# A minibinder against a MaoC-like domain

Our target is a MaoC-like domain protein from Pleomorphomonadaceae: MGLEAIELGVPVKVGSHTFEAEEIIRFAEKYDPQPFHVDEAAARASHFGALCASGWHTCSVWMRLTITNTRKNGGFSGISPGTKAIRWMKPVYVGDTLEFFNEVTSKREMKTRPGWALIEVFSHADNQNGVRVFEMESTVLVPIA

The starting binder has 63 residues: MNIFERLEAIEDEDEFPRVFLSIMAGHMLQNENPEMSYDELGEKLKERFPESDVDELIDFYKS

The predicted pose of the binder on its target:
Amino acid sequence: MGLEAIELGVPVKVGSHTFEAEEIIRFAEKYDPQPFHVDEAAARASHFGALCASGWHTCSVWMRLTITNTRKNGGFSGISPGTKAIRWMKPVYVGDTLEFFNEVTSKREMKTRPGWALIEVFSHADNQNGVRVFEMESTVLVPIA
Amino acid sequence: MNIFERLEAIEDEDEFPRVFLSIMAGHMLQNENPEMSYDELGEKLKERFPESDVDELIDFYKS
Repeated sequence: MGLEAIELGVPVKVGSHTFEAEEIIRFAEKYDPQPFHVDEAAARASHFGALCASGWHTCSVWMRLTITNTRKNGGFSGISPGTKAIRWMKPVYVGDTLEFFNEVTSKREMKTRPGWALIEVFSHADNQNGVRVFEMESTVLVPIA
Repeated sequence: MNIFERLEAIEDEDEFPRVFLSIMAGHMLQNENPEMSYDELGEKLKERFPESDVDELIDFYKS
């Protein structure tokens, strides 16, 4: 598969996920145990106003859905040498359903690694009300033959 | 095996975020100090993540 097969500027839906209280607490207890991610009463007293997911939980869901989509529908699979930006723009509350999208925004052949390309990927998630809650910019090294 | 293939093989709902977050933590440390060696990166990651996960990741970066 050559470099020209990689399409730029086309958002691809990779899946959706509904965040439930039990999983939100389980994830946060291990990886981001802020009171507003693990304790409903503390969350209600916080600026968030209700129990909400860790931003890192959202990132993990994005990666799982991306992998699942690639397995099902094909596409590139590669090495991620870096994350350029992550933005958590709005809280993700219990019961929210996020839809996740990936879009390739640039591509080039690697001069220092023949048969590989560096692509830039813009990722985002919108909640059930069409509100953008998550954005991410990353790089991926992919084989192109 | 690349790291995407490693993550793809994980079915356990607790192991997947653990391995993924070690990768993301590594990216954040590298952004903070781009001159950090892979050995230094590994030592810092082992403060929060299992040694076996970190060793595998570092071996991948060195390959």

The target's site has a largely hydrophobic middle, including F27, Y31, W56, C59, M63 and I67. Positively charged R26, K30, R64 and R71 border it, as does a loop from F76 to T83. The binder meets it mainly with its first two helices.

All structures and binding effects here come from computer prediction, not laboratory tests. Each design makes replacements in the running best, the best binder so far, and is compared with it.

## Helix 2, from the target's loop to its aromatics

We begin with H27Q. The binder's histidine lies along the target's loop from S80 to T83, hydrogen-bonding to T83 and the S80 backbone. The variant probably binds about as strongly as the start. Glutamine gives up the S80 bond and some packing but adds a bond to the T83 backbone, perhaps an even trade. We keep the start.

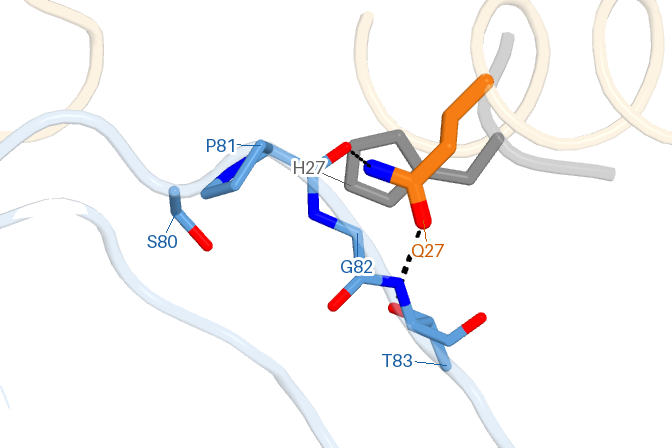
H27Q beside target S80, P81, G82 and T83, with the old side chain gray, the new one orange and target residues blue. The close-ups each come from a single predicted structure, whose polar contacts are dashed; some don't hold up in repeat predictions, and the text doesn't count them.

Next is L21M, at a helix 2 leucine nestled against the target's F27, Y31 and W56. Honestly, in the prediction this mutant looks like a big step backward. It has no reliable placement on the target. Methionine is also hydrophobic, so in this particular binder the trouble may be shape or flexibility.

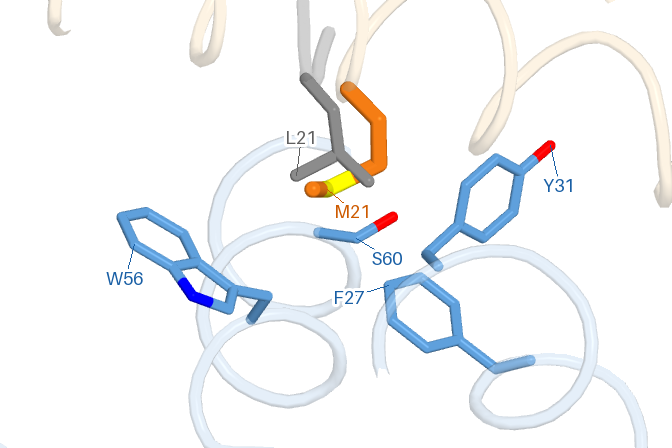
L21M with target F27, Y31, W56 and S60.

## Helix 1 and the connecting loop

Now take I10Y, E11L and F60H together. In the binder's loop, I10 hydrogen-bonds through backbone to target R64, which E11 only grazes; F60, in helix 4, has no lasting target contact. The likely effect is that binding gets much weaker. The model cannot settle on a complex, and such sparse original contacts don't explain why.

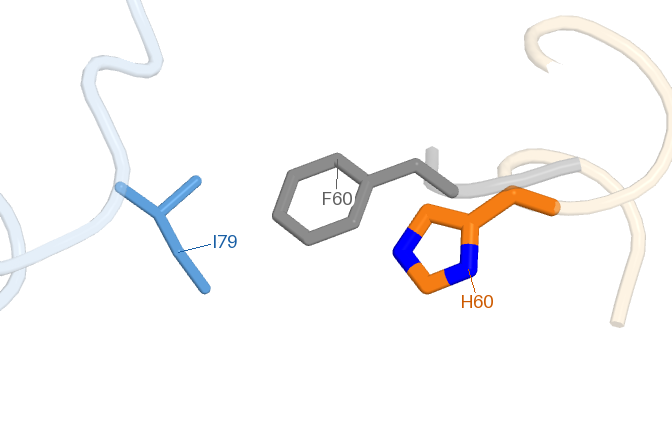
F60H near target I79, with the variant overlaid on the earlier design's pose.

Another design pairs F4M with R18Y. F4, in helix 1, rests on target I67, T70 and S77, while R18, in helix 2, leans on target Y31. This binder is expected to bind far less avidly than the running best. Its position becomes uncertain. Losing a broad ring or a surface charge could each matter.

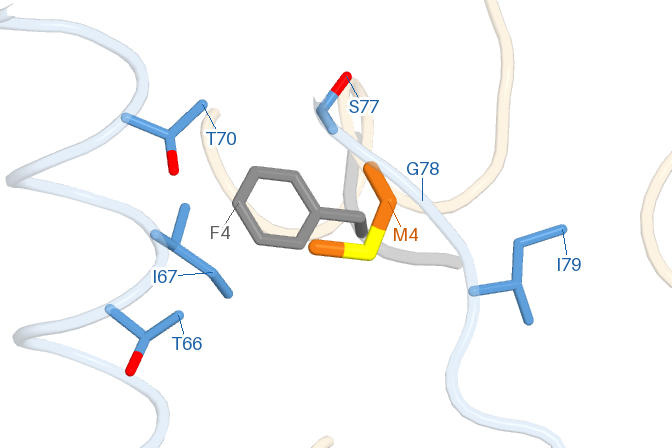
F4M among target T66, I67, T70, S77, G78 and I79.

## Both ends of the site

Here E8Y, H27Q and M28L come together. E8, in helix 1, touches target I67 and forms a salt bridge with R71. H27 lies along the target's loop, and M28, near the end of helix 2, contacts target W56 and T83. Modeling suggests that the binder gains affinity.

Y8 trades the salt bridge for packing against target S77 while keeping I67. Q27 hydrogen-bonds to target S80 and T83, and L28 keeps methionine's partners. Elsewhere, F4 leaves target I67 and S77, F20 reaches target W62, and M24 exchanges target W56 for I86. Since H27Q alone made little difference, the gain plausibly involves tyrosine's broad surface or leucine's compact shape, but we can't apportion it. All three carry forward in the new running best.

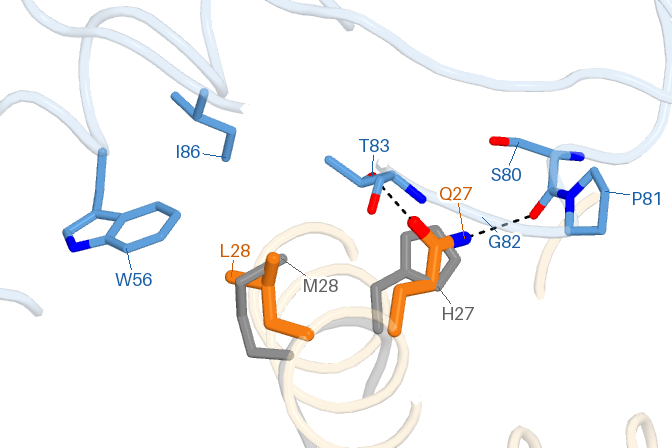
H27Q and M28L with target W56, S80, P81, G82, T83 and I86.

On that base we try E13D, R18F and N31I, all in helix 2. E13 brushes target R26, R18 lies against target Y31, and N31 hydrogen-bonds to the target's T83 backbone. The variant probably binds much less strongly. No dependable complex emerges. Isoleucine's side chain cannot make asparagine's hydrogen bond, which is one possible cause among the three changes.

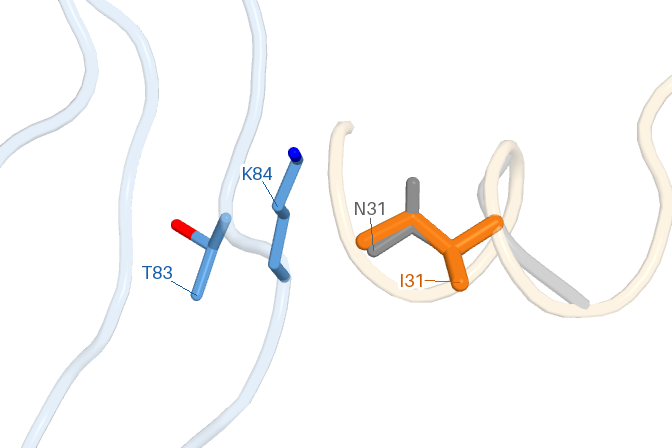
N31I near target T83 and K84, with the variant overlaid on the earlier design's pose.

Then come L7A, F20L and F60H. The binder's L7 lightly touches target M63 and I67, and F60 skims I79. F20 sits centrally, against target C59, S60, W62 and M63. Frankly, the modeled mutant looks like a major setback. It has no trustworthy docking position. Shrinking two hydrophobic side chains may leave gaps, though F60H could also contribute.

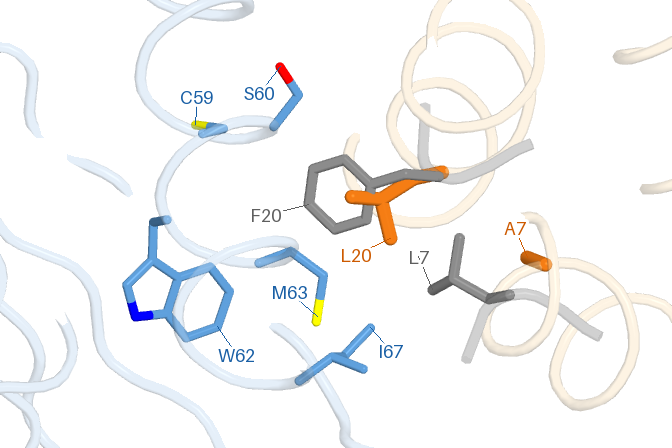
F20L and L7A with target C59, S60, W62, M63 and I67.

## The charged border

Consider D14S alone. Early in helix 2, this aspartate forms salt bridges with target R26 and K30, plus a backbone hydrogen bond with Y31. The likely effect is that binding gets weaker. The complex still forms in the model, but serine merely brushes Y31. A short, neutral side chain cannot pair with those positive charges, which probably explains the loss.

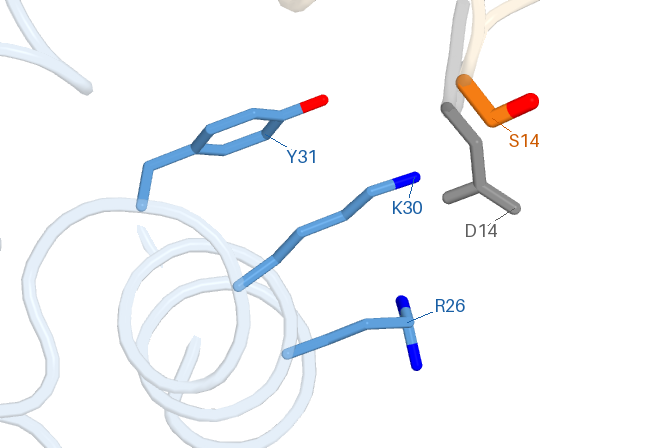
D14S with target R26, K30 and Y31.

E11Y changes a loop glutamate that only just reaches target R64. By prediction, this binder should hold the target far less avidly than the running best. The model cannot place it with confidence. That faint contact hardly explains so large an effect, though an acid may suit the nearby arginines better than a bulky ring does.

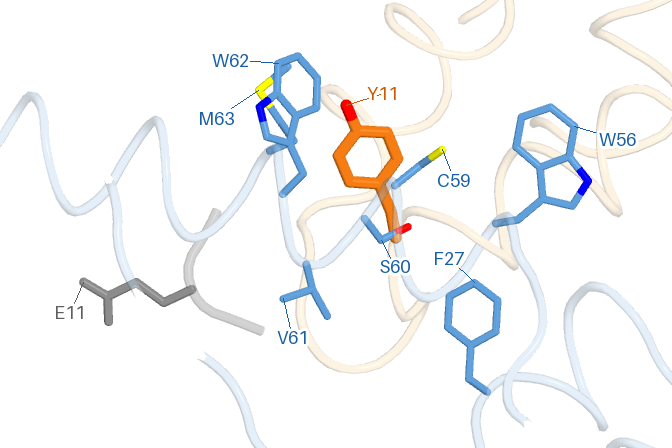
E11Y with target F27, W56, C59, S60, V61, W62 and M63, the variant overlaid on the earlier design's pose.

D14Y and R18S replace the aspartate paired with target R26 and K30 and the arginine resting on target Y31. Modeling suggests that the binder loses a great deal of affinity. Its placement is unresolved. As with D14S, removing the acid is a reasonable suspect, but R18S prevents a clean reading.

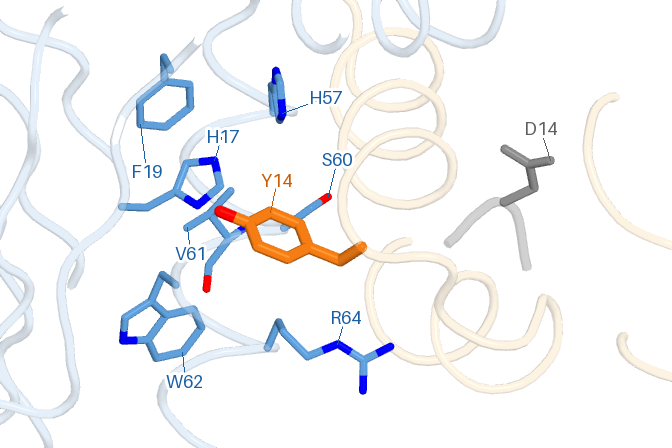
D14Y with target H17, F19, H57, S60, V61, W62 and R64, the variant overlaid on the earlier design's pose.

## Along the face of helix 2

Now L21W joins Q27H. The binder's L21 contacts target F27, Y31 and W56, and Q27 hydrogen-bonds to target S80 and T83. This variant probably binds far less strongly. No convincing complex appears. Histidine served about as well as glutamine in the starting binder, so suspicion leans toward tryptophan crowding the target's rings.

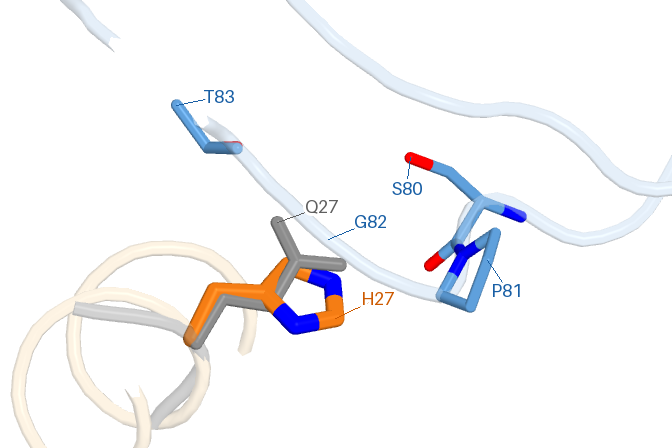
Q27H beside target S80, P81, G82 and T83, with the variant overlaid on the earlier design's pose.

With R18Q and F60S, we alter the arginine against target Y31 and the phenylalanine at the fringe of target I79. Honestly, the computed result looks like a long step backward. The binder has no settled position. These modest contacts explain little; F60 might help support the binder's own fold.

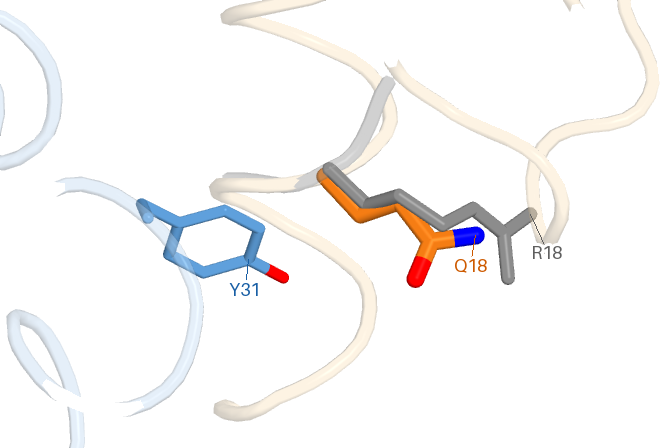
R18Q beside target Y31.

F4I, F16L and F60I each swap a ring for a branched side chain. The binder's F4 now rests on target I79, which F60 grazes, while F16 lies across target M63, R64 and I67. The likely effect is that binding gets far weaker. The predicted arrangement is unreliable. Perhaps hydrophobicity alone cannot substitute for ring shape, though we can't say at which position.

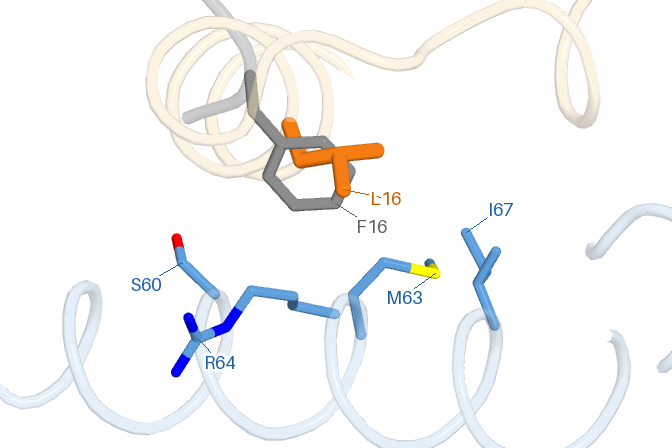
F16L with target S60, M63, R64 and I67.

Next we combine P17I and L21M, a helical turn apart. Both original residues touch target F27 and Y31, and L21 also reaches W56. This binder is predicted to bind more avidly than the running best.

I17 and M21 keep those same partners. Nearby, E13 gains a salt bridge with target R64, D14 loses its bonds to target K30 and Y31, and R18 eases off Y31. Remember that L21M alone fared very badly in the starting binder. Replacing proline may regularize the helix and let methionine fit, although E8Y, H27Q and M28L have also arrived since then. We carry both replacements forward.

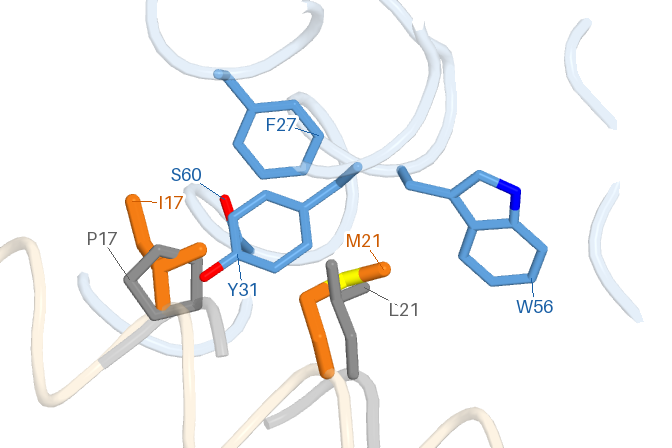
L21M and P17I with target F27, Y31, W56 and S60.

From there we try R18I and Q27N. The binder's R18 now scarcely meets target Y31, while Q27 bonds to target S80 and T83. Modeling suggests a steep loss of affinity. The complex is poorly defined. Asparagine may be too short to reach the loop. But every design that replaces R18 has fared badly, always with other changes, so either could be responsible.

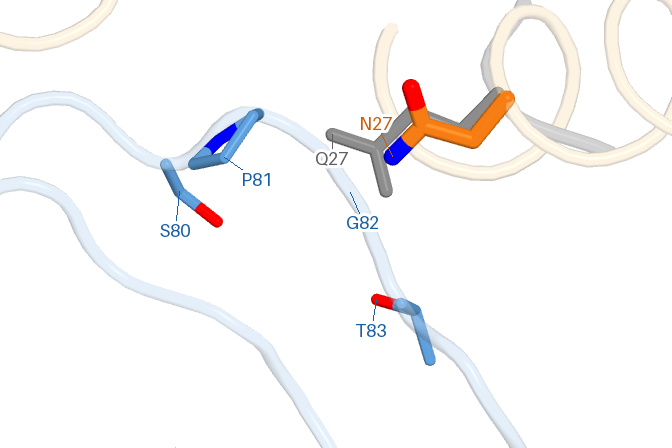
Q27N beside target S80, P81, G82 and T83.

## Around the target's W56-to-R71 helix

L7N and Y8F alter neighbors in helix 1. L7 touches target M63; Y8 lies against target I67 and S77 and makes a backbone hydrogen bond with R71. The variant probably binds much less strongly. The model finds no secure placement. Polar asparagine seems a poor partner for methionine, though losing tyrosine's hydroxyl may matter too.

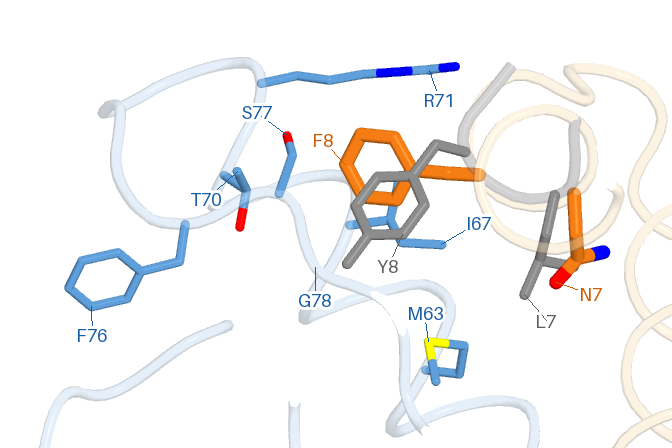
Y8F and L7N with target M63, I67, T70, R71, F76, S77 and G78, the variant overlaid on the earlier design's pose.

I10A and E11D shorten two loop residues, each making only glancing contact with target R71. Candidly, the predicted mutant looks like a large step backward. Yet A10 makes a backbone hydrogen bond with target R64, and D11 forms a salt bridge with R71, while E13 loses its bridge to R64. Those exchanges don't account for the drop: new polar contacts need not mean a better design.

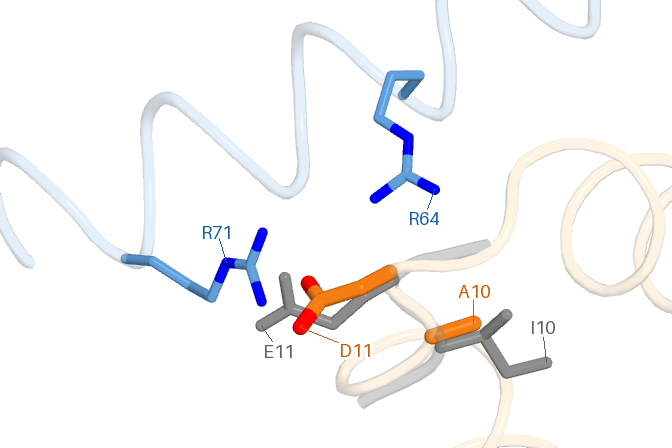
I10A and E11D with target R64 and R71.

M24L changes a helix 2 methionine that currently packs only against target T83. The likely effect is that binding gets stronger. Leucine keeps T83 and also meets target W56 and C59. Elsewhere, E11 gains a salt bridge with target R71, and Q27 loses its bond to the T83 backbone. The branched, less flexible side chain probably fills this hydrophobic spot more snugly. We keep it.

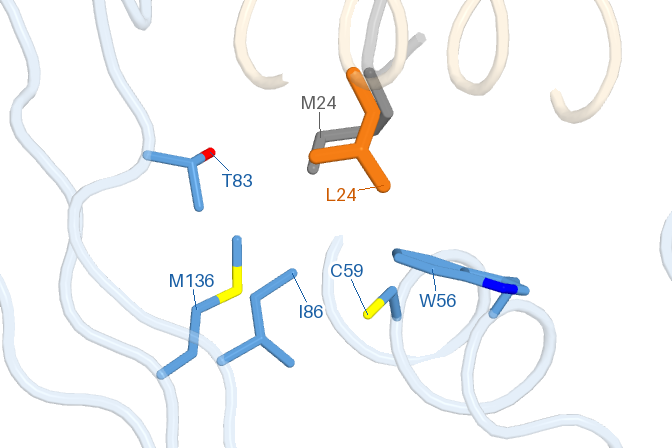
M24L with target W56, C59, T83, I86 and M136.

## What this target wants

The best design overall carries E8Y, P17I, L21M, M24L, H27Q and M28L. It has a confidently modeled interface and is predicted to bind far better than the start.

Its sequence is: MNIFERLYAIEDEDEFIRVFMSILAGQLLQNENPEMSYDELGEKLKERFPESDVDELIDFYKS

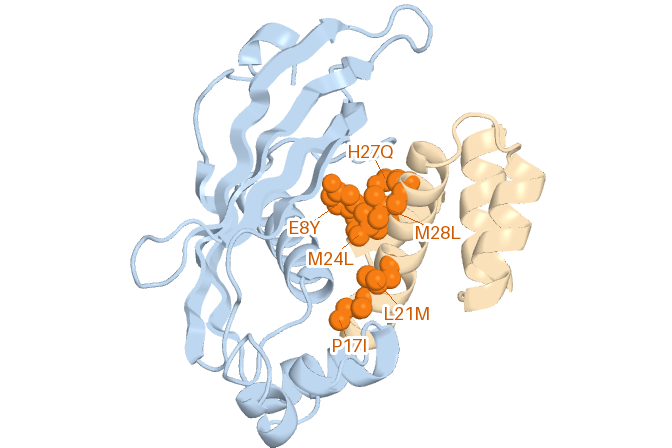
The whole final complex, with the target pale blue, the binder pale orange and side chains that differ from the start as orange spheres.

The predictions favor a continuous hydrophobic face on helix 2. The binder's F16 and F20 put rings around target M63, I17 and M21 together meet target F27 and Y31, and L24 and L28 sit against target W56. Beside this face, the binder's L7 and Y8 cover target I67, while F4 and F60 reach I79.

At the edges, they favor polar partners: the binder's acidic E11, E13 and D14 for target R71, R64 and R26, respectively, and Q27 and N31 for hydrogen bonds to the target's S80-to-T83 loop. Histidine also served at binder position 27 in the starting design.

They argue against serine at binder position 14, tyrosine at 11, and methionine at 21 in the otherwise unchanged start. More tentatively, because those replacements came in groups, avoid shrinking the phenylalanines, making position 7 polar, crowding position 21 or replacing R18.